# Nanobody variants against a putative Actinomycetes transcriptional regulator

The site on this putative transcriptional regulator from Actinomycetes posed a mixed chemical problem. Its helices and loops set aromatic and aliphatic side chains among acids, bases and amides, so a binder had to cover hydrophobic surface while accommodating the polar groups beside it.

Target sequence: MRNEVRRLRTEQGWTQVQFAEALGVSRQTVNALETGKYDPSLPLAFRISHLFSIPLETIFFPGEHDSPPTGGKR

Starting nanobody (VHH) sequence: QVQLQESGGGLVQPGGSLRLSCAASGFTFSENIMNWVRQAPEKGLEWVSAISAYYGYTYYKDSVKGRFTVSRDNAKNTLYLQMNSLKPEDAAQYYCAKPDGSRSGGFAYRGQGTQVTVSS

The predicted pose of the binder on its target:
Amino acid sequence: MRNEVRRLRTEQGWTQVQFAEALGVSRQTVNALETGKYDPSLPLAFRISHLFSIPLETIFFPGEHDSPPTGGKR
Amino acid sequence: QVQLQESGGGLVQPGGSLRLSCAASGFTFSENIMNWVRQAPEKGLEWVSAISAYYGYTYYKDSVKGRFTVSRDNAKNTLYLQMNSLKPEDAAQYYCAKPDGSRSGGFAYRGQGTQVTVSS
């Protein structure tokens, strides 16, 4: 899932280790999230949204990886 | 110019309490996530707590959760850390920290720190 997590973390000066500790996850989870290889749980996504005090939809962009079955078979 | 000044450290017995303060200037305090970090002798810098800007959501290292409370007073540009049930492992130099966009190892903007000593 495309996201802004790496940008937001680095603007705050956190290392991946420190950021992972603040969120209660492993550094490997933070790295996987930042590279788009991992879709966060909804609770984790909200913890990130609350930490940065910005709307969830300004951080995570599921449209590129979220292709629901639709009438788009034209 | 970013300035951070910590105070409130001291010597306490195990189980005791201290309240740390951090006076901030030179930036818009209310718009910044603020952090407490600590460093014991011969150890690296350890993150302790954070408080978000607008809603004041609080985040804690697991080992201090339930014992420490971070708070802020945006009208006074002041960050606080209430430390209860102090343990010898909590003894360290404590710093408040502002993000700086640094890539070299987080928390570059810190004050001089305030010493917390826990002894029986």
């Amino acid at each position: 899932m495309r996201n802004e997590v790496r940008r937001l973390r680095t603007e705050q000066g956190w290392t991946q280790v420190q950021f992972a500790e603040a969120l209660g996850v492993s550094r490997q989870t933070v790295n996987a999230l930042e590279t788009g290889k991992y879709d966060p749980s909804l609770p984790l996504a909200f913890r990130i949204s609350h930490l940065f005090s910005i709307p969830l939809e300004t951080i995570f962009f599921p449209g590129e990886h979220d292709s629901p079955p639709t009438g788009g078979k034209r | 110019q970013v300035q951070l000044q910590e105070s409130g450290g001291g010597l306490v017995q195990p189980g005791g309490s201290l309240r740390l303060s951090c006076a901030a200037s030179g930036f818009t305090f209310s718009e910044n996530i603020m952090n407490w970090v600590r460093q014991a002798p011969e150890k690296g810098l350890e993150w302790v707590s954070a408080i978000s800007a607008y809603y004041g959501y609080t985040y804690y290292k697991d080992s201090v959760k339930g014992r420490f409370t971070v708070s802020r007073d945006n009208a006074k540009n002041t960050l606080y850390l209430q430390m209860n049930s102090l343990k010898p492992e909590d003894a360290a130099q404590y710093y408040c920290a502002k993000p700086d966009g640094s890539r070299s190892g987080g928390f570059a903007y810190r004050g001089q720190g305030t010493q917390v000593t826990v002894s029986s």

All structures and binding outcomes here were computed, not measured. Residues are numbered sequentially along each chain, not by an antibody scheme. Each mutant was made from, and compared with, the template, meaning the best binder up to that point.

## A53T+F107L

The A53T+F107L form of the binder was predicted to grip the target less tightly. In the template, CDR2 residue A53 grazed target S53, and CDR3 residue F107 lay against target W14. The mutant could not be placed reliably. Leucine may have covered the indole less well than an aromatic ring, but the added bulk of threonine could also have mattered.

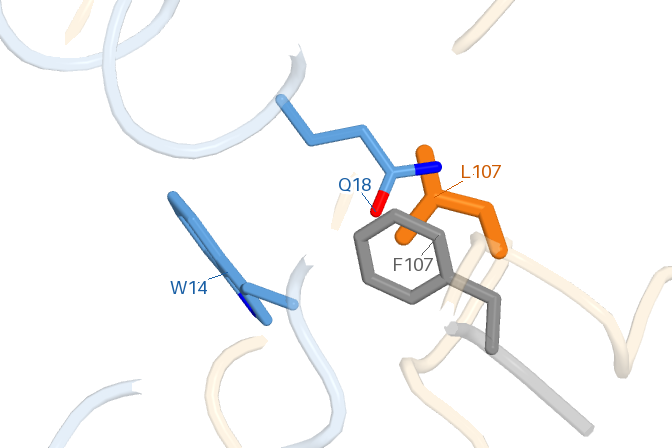
F107L beside target W14 and Q18, with the old side chain in gray, the new one in orange and target residues in blue. Each close-up shows one of several predicted models, with close polar atoms joined by dashes; some don't hold up in repeat predictions, and the text doesn't count them.

## S52Y+Y57L

When S52Y+Y57L was made, predicted binding fell sharply. These CDR2 positions had met neighboring helix residues, S52 touching target L51 and Y57 touching target H50. No dependable complex emerged. Tyrosine may have been too large for the serine's space, while leucine gave up a flat ring against the histidine.

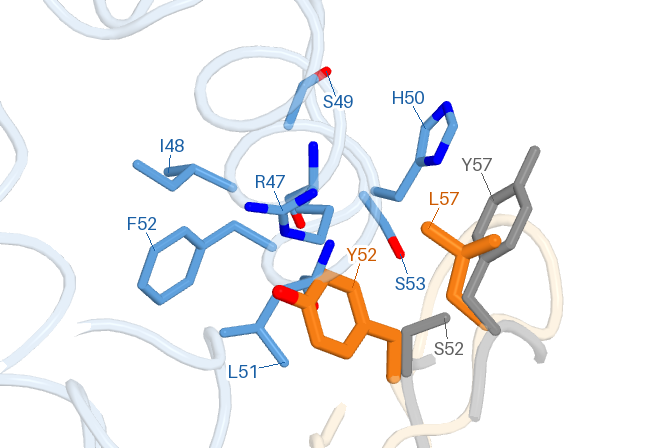
S52Y+Y57L, laid onto the template's pose, near target H50 and L51.

## D100G

With D100G, the binder was predicted to hold the target more firmly. In CDR3, D100 had only brushed target E11, and glycine made similarly faint contact with target E11 and Q12, so direct contacts explained little. Removing a carboxylate near a glutamate may have eased repulsion, or glycine may have let the loop settle differently. This mutant became the template.

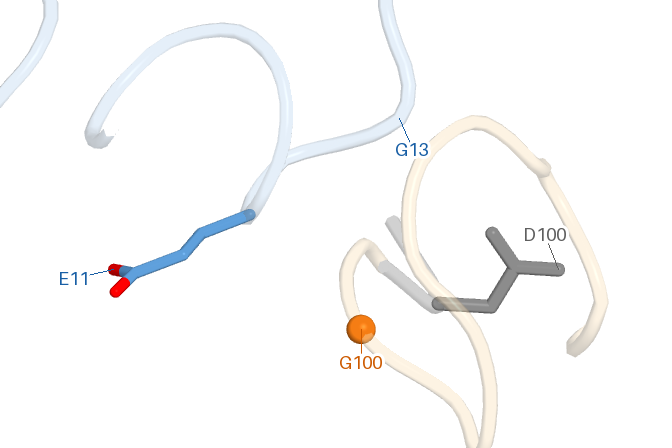
D100G beside target E11 and G13.

## N35H+Y59R

The N35H+Y59R form had a much weaker predicted grip. N35 in CDR1 had hydrogen-bonded to target W14. Y59 in CDR2 had rested on target A22, R47 and L51 and hydrogen-bonded to the backbone of the latter two. The mutant's placement was uncertain. Histidine may have spoiled the bond geometry, and arginine would have brought positive charge near target R47, but their effects could not be separated.

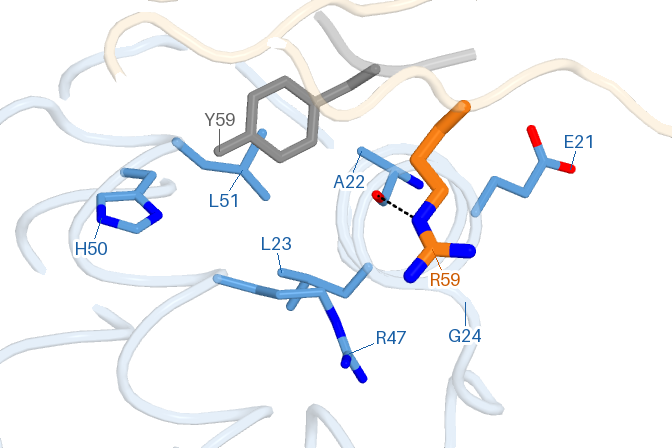
Y59R among target A22, R47 and L51.

## S102G+S104E

When S102G+S104E was introduced, computed binding went up. Neither CDR3 serine had kept a steady contact with the target, and G102 made none either. E104, however, formed a salt bridge with target R9 and lay against target W14 and T15. Glutamate's reach and charge offered the likeliest explanation, although neither mutation was tested alone. Both were carried forward.

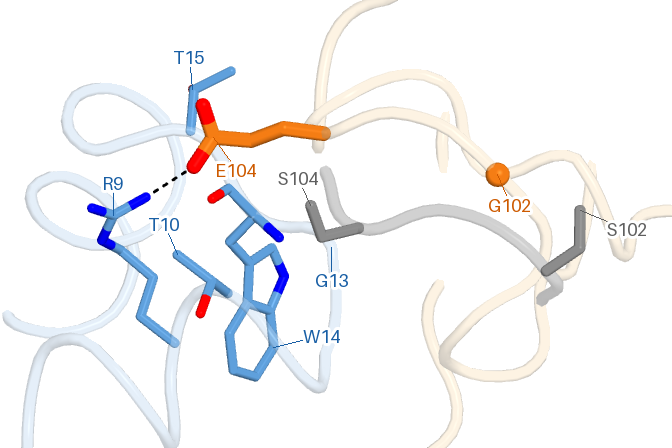
S102G+S104E near target R9, W14 and T15, with the previous binder laid onto the new pose.

## I33F+Y54S

With I33F+Y54S, the modelled hold on the target was far less firm. I33 in CDR1 had nestled among target Q12, W14, L51 and F52, while Y54 in CDR2 covered target S53. No reliable arrangement was found for the mutant. Phenylalanine may have overfilled a largely hydrophobic recess, and serine would have supplied less surface than tyrosine.

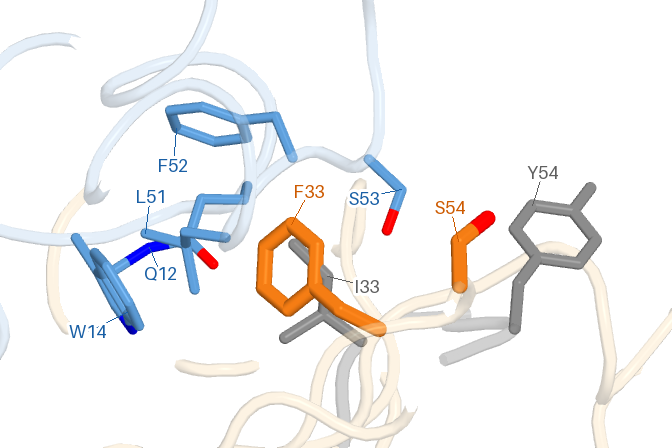
I33F+Y54S with target Q12, W14, L51, F52 and S53.

## S52Q

The S52Q form was predicted to grip far less tightly. Serine had sat against target L51, and this mutation alone left the binder without a well-defined position. Together with the earlier tyrosine mutant, this suggested that binder position 52 had little room for a longer side chain, even a flexible, polar one.

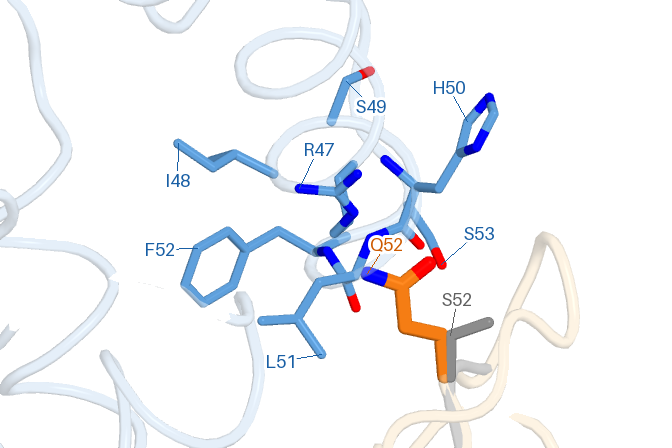
S52Q, laid onto the template's pose, beside target residues R47 through S53.

## Y57Q

When Y57Q was made, predicted binding dropped steeply. Glutamine still lay against target H50, and the binder even gained a backbone hydrogen bond from Y54 and packing from Y55, both to target S53. The contacts therefore did not explain the loss. Possibly a flexible amide was a poorer partner for the histidine than an aromatic ring.

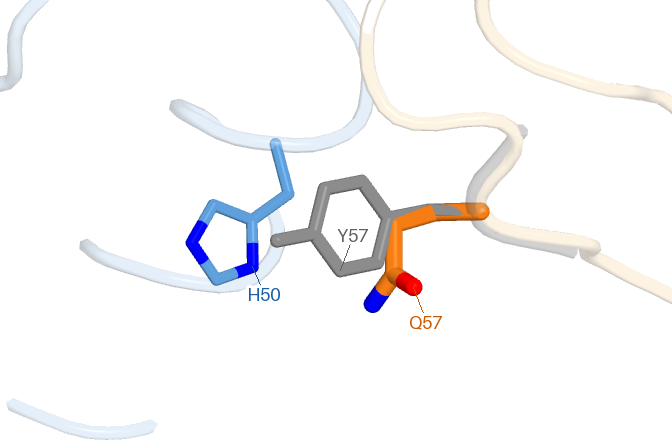
Y57Q beside target H50.

## S52Y+F107Q

With S52Y+F107Q, the binder was expected to hold much less firmly. In the template, S52 met target L51, and F107 covered target W14 and Q18. The mutant had no trustworthy binding geometry. Crowding at binder position 52 was again plausible, so the cost of replacing the F107 ring with a polar amide remained unknown.

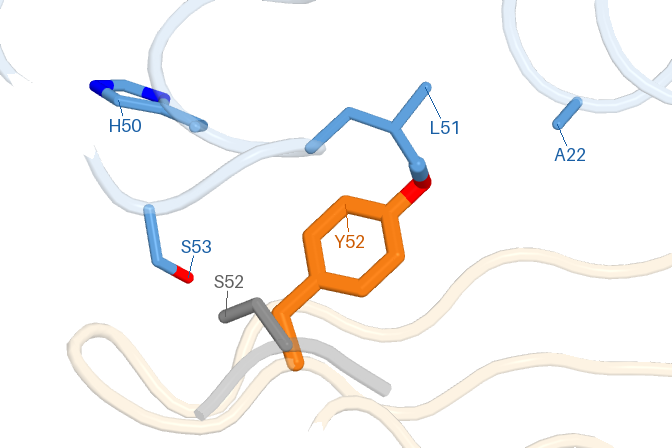
S52Y near target A22, H50, L51 and S53.

## Y59V+F107H

The Y59V+F107H form had a far looser computed grip, and its orientation on the target was unresolved. Valine lacked both the reach of Y59 across target A22, R47 and L51 and its hydroxyl for bonding to the backbone. Histidine kept a ring at binder position 107, but offered target W14 and Q18 a smaller, more polar one. Either mutation could have been responsible.

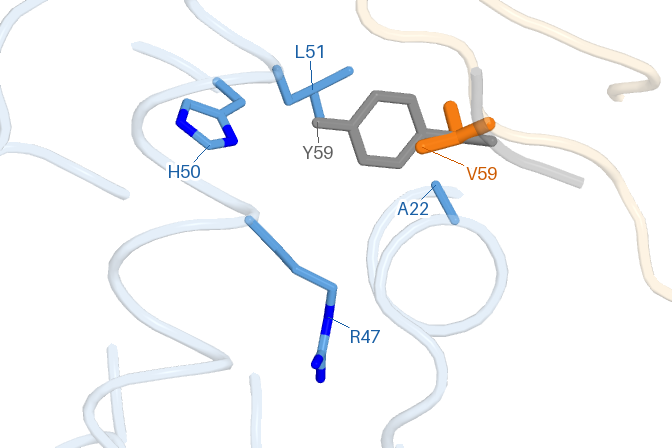
Y59V with target A22, R47, H50 and L51.

## A50W+Y57S

When A50W+Y57S was introduced, modelled binding went down markedly. A50 in CDR2 had made only glancing contact with target W14, and Y57 had leaned on target H50. No convincing complex was obtained. The space around the alanine may have been too small for tryptophan, while serine removed the aromatic partner of the histidine.

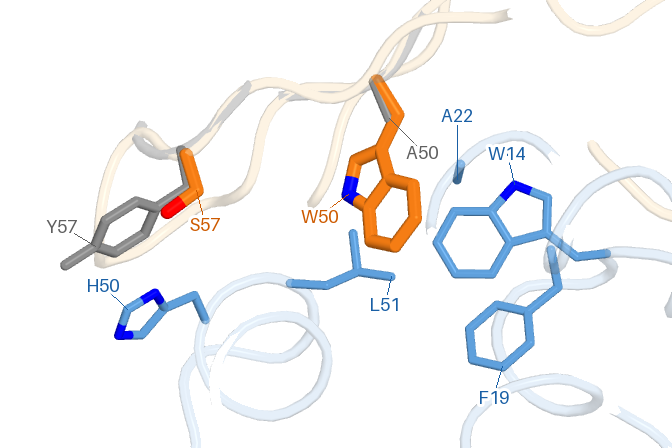
A50W+Y57S, laid onto the template's pose, near target W14, H50 and L51.

## N35T+G100N

With N35T+G100N, the binder was predicted to hold far less firmly. T35 touched target W14 without the hydrogen bond that N35 had made, and N100 only skimmed target E11, Q12 and G13. Elsewhere, binder I33 lost contact with target W14, as did binder E104 with target T15.

Binder A50 gained packing against target W14, and binder G101 and G102 formed main-chain hydrogen bonds with target E11 and T10, respectively. These gains may not have offset the disturbance around the tryptophan, though losing glycine's flexibility could also have contributed.

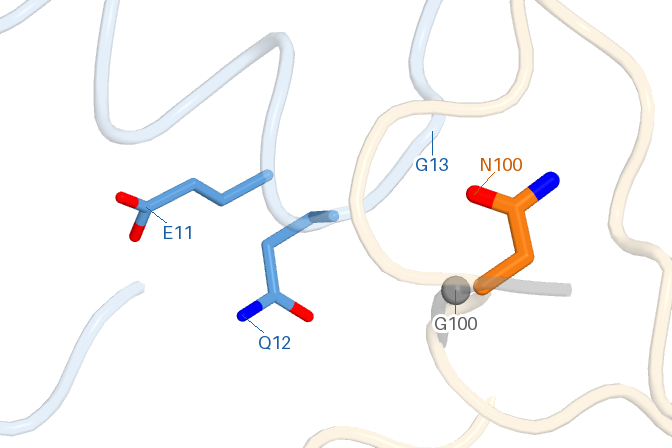
G100N beside target E11, Q12 and G13.

## I33F+E104Q

The I33F+E104Q form was computed to grip much less tightly, and it could not be positioned with confidence. Phenylalanine again added bulk where I33 had fitted among target Q12, W14, L51 and F52. Glutamine preserved the length of E104 but lacked the charge for its salt bridge with target R9. Both I33F mutants fared poorly, though neither isolated that mutation.

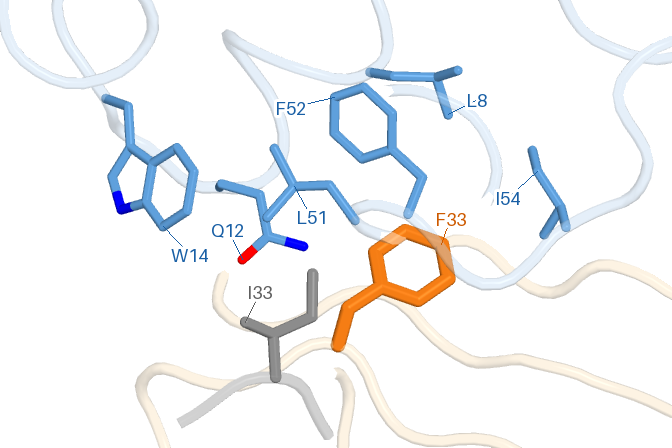
I33F among target Q12, W14, L51 and F52.

## Y57F+P99G

When Y57F+P99G was made, predicted binding rose. F57 retained the contact with target H50, suggesting that the tyrosine hydroxyl was dispensable there. In CDR3, P99 had pressed against target Q12, whereas glycine scarcely reached it. The contacts did not account for the gain, which may have come from a freer loop or a more hydrophobic ring. Both mutations entered the template.

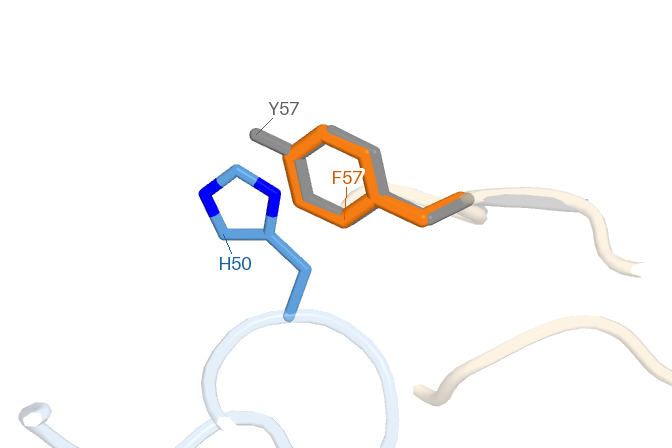
Y57F beside target H50.

## F57I+G106T

With F57I+G106T, the predicted hold was far weaker. F57 had rested on target H50, and G106 in CDR3 had lightly touched target G13. The mutant settled into no clear binding mode. The result fitted a preference for an aromatic ring at binder position 57, although branched threonine could also have strained CDR3.

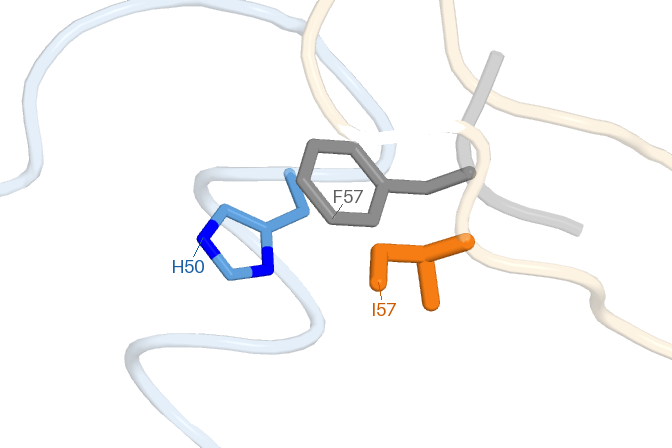
F57I next to target H50.

## G105D

The G105D form was predicted to grip far less tightly. G105 in CDR3 had shared a main-chain hydrogen bond with target G13, whereas aspartate kept no steady target contact. Since that bond needed no side chain, the loop probably relied on glycine's small size or backbone freedom to approach the target.

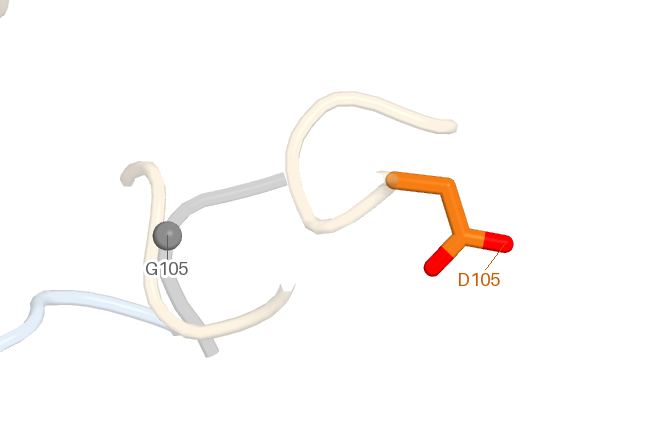
G105D, with the template laid onto the mutant's pose and no target residue close enough to be drawn.

## Y57F+P99G+D100G+S102G+S104E

The best design of the series carried Y57F+P99G+D100G+S102G+S104E. Its predicted binding was far better than that of the starting nanobody, and its interface was modelled with moderate confidence.

Final sequence: QVQLQESGGGLVQPGGSLRLSCAASGFTFSENIMNWVRQAPEKGLEWVSAISAYYGFTYYKDSVKGRFTVSRDNAKNTLYLQMNSLKPEDAAQYYCAKGGGGREGGFAYRGQGTQVTVSS

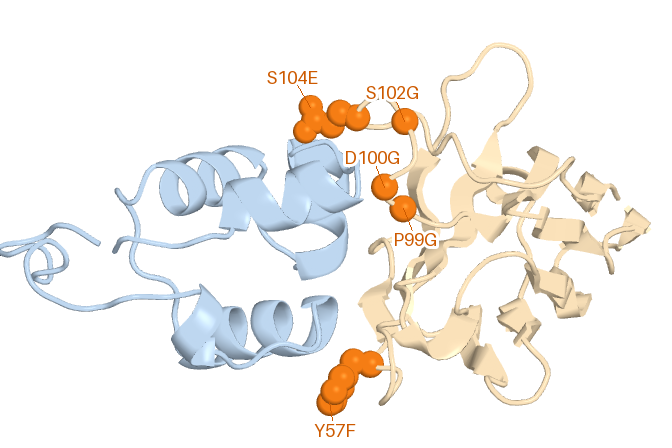
The whole final complex, with the target in pale blue, the binder in pale orange and side chains that differ from the start as orange spheres.

The predictions favored a binder that surrounded target W14 with aliphatic I33, hydrogen-bonding N35 and aromatic F107, although those preferences rested on paired mutations. Around target H50 and L51, they favored a small residue at binder position 52, an aromatic ring at 57 and a tyrosine at 59 able to bond to the target backbone. Framework W47 lay against target Q18, E21 and A22, and framework K61 formed a salt bridge with target E21, but neither was varied.

In CDR3, the predictions favored an acid at 104 facing target R9 and a glycine-rich loop, with G100 and G105 bonding to the backbone of target Q12 and G13, respectively. Single mutations argued against glutamine at binder position 52 or 57 and aspartate at 100 or 105. Paired mutations suggested, less directly, avoiding extra bulk at binder positions 33 and 50 and replacements for N35, Y59 or F107.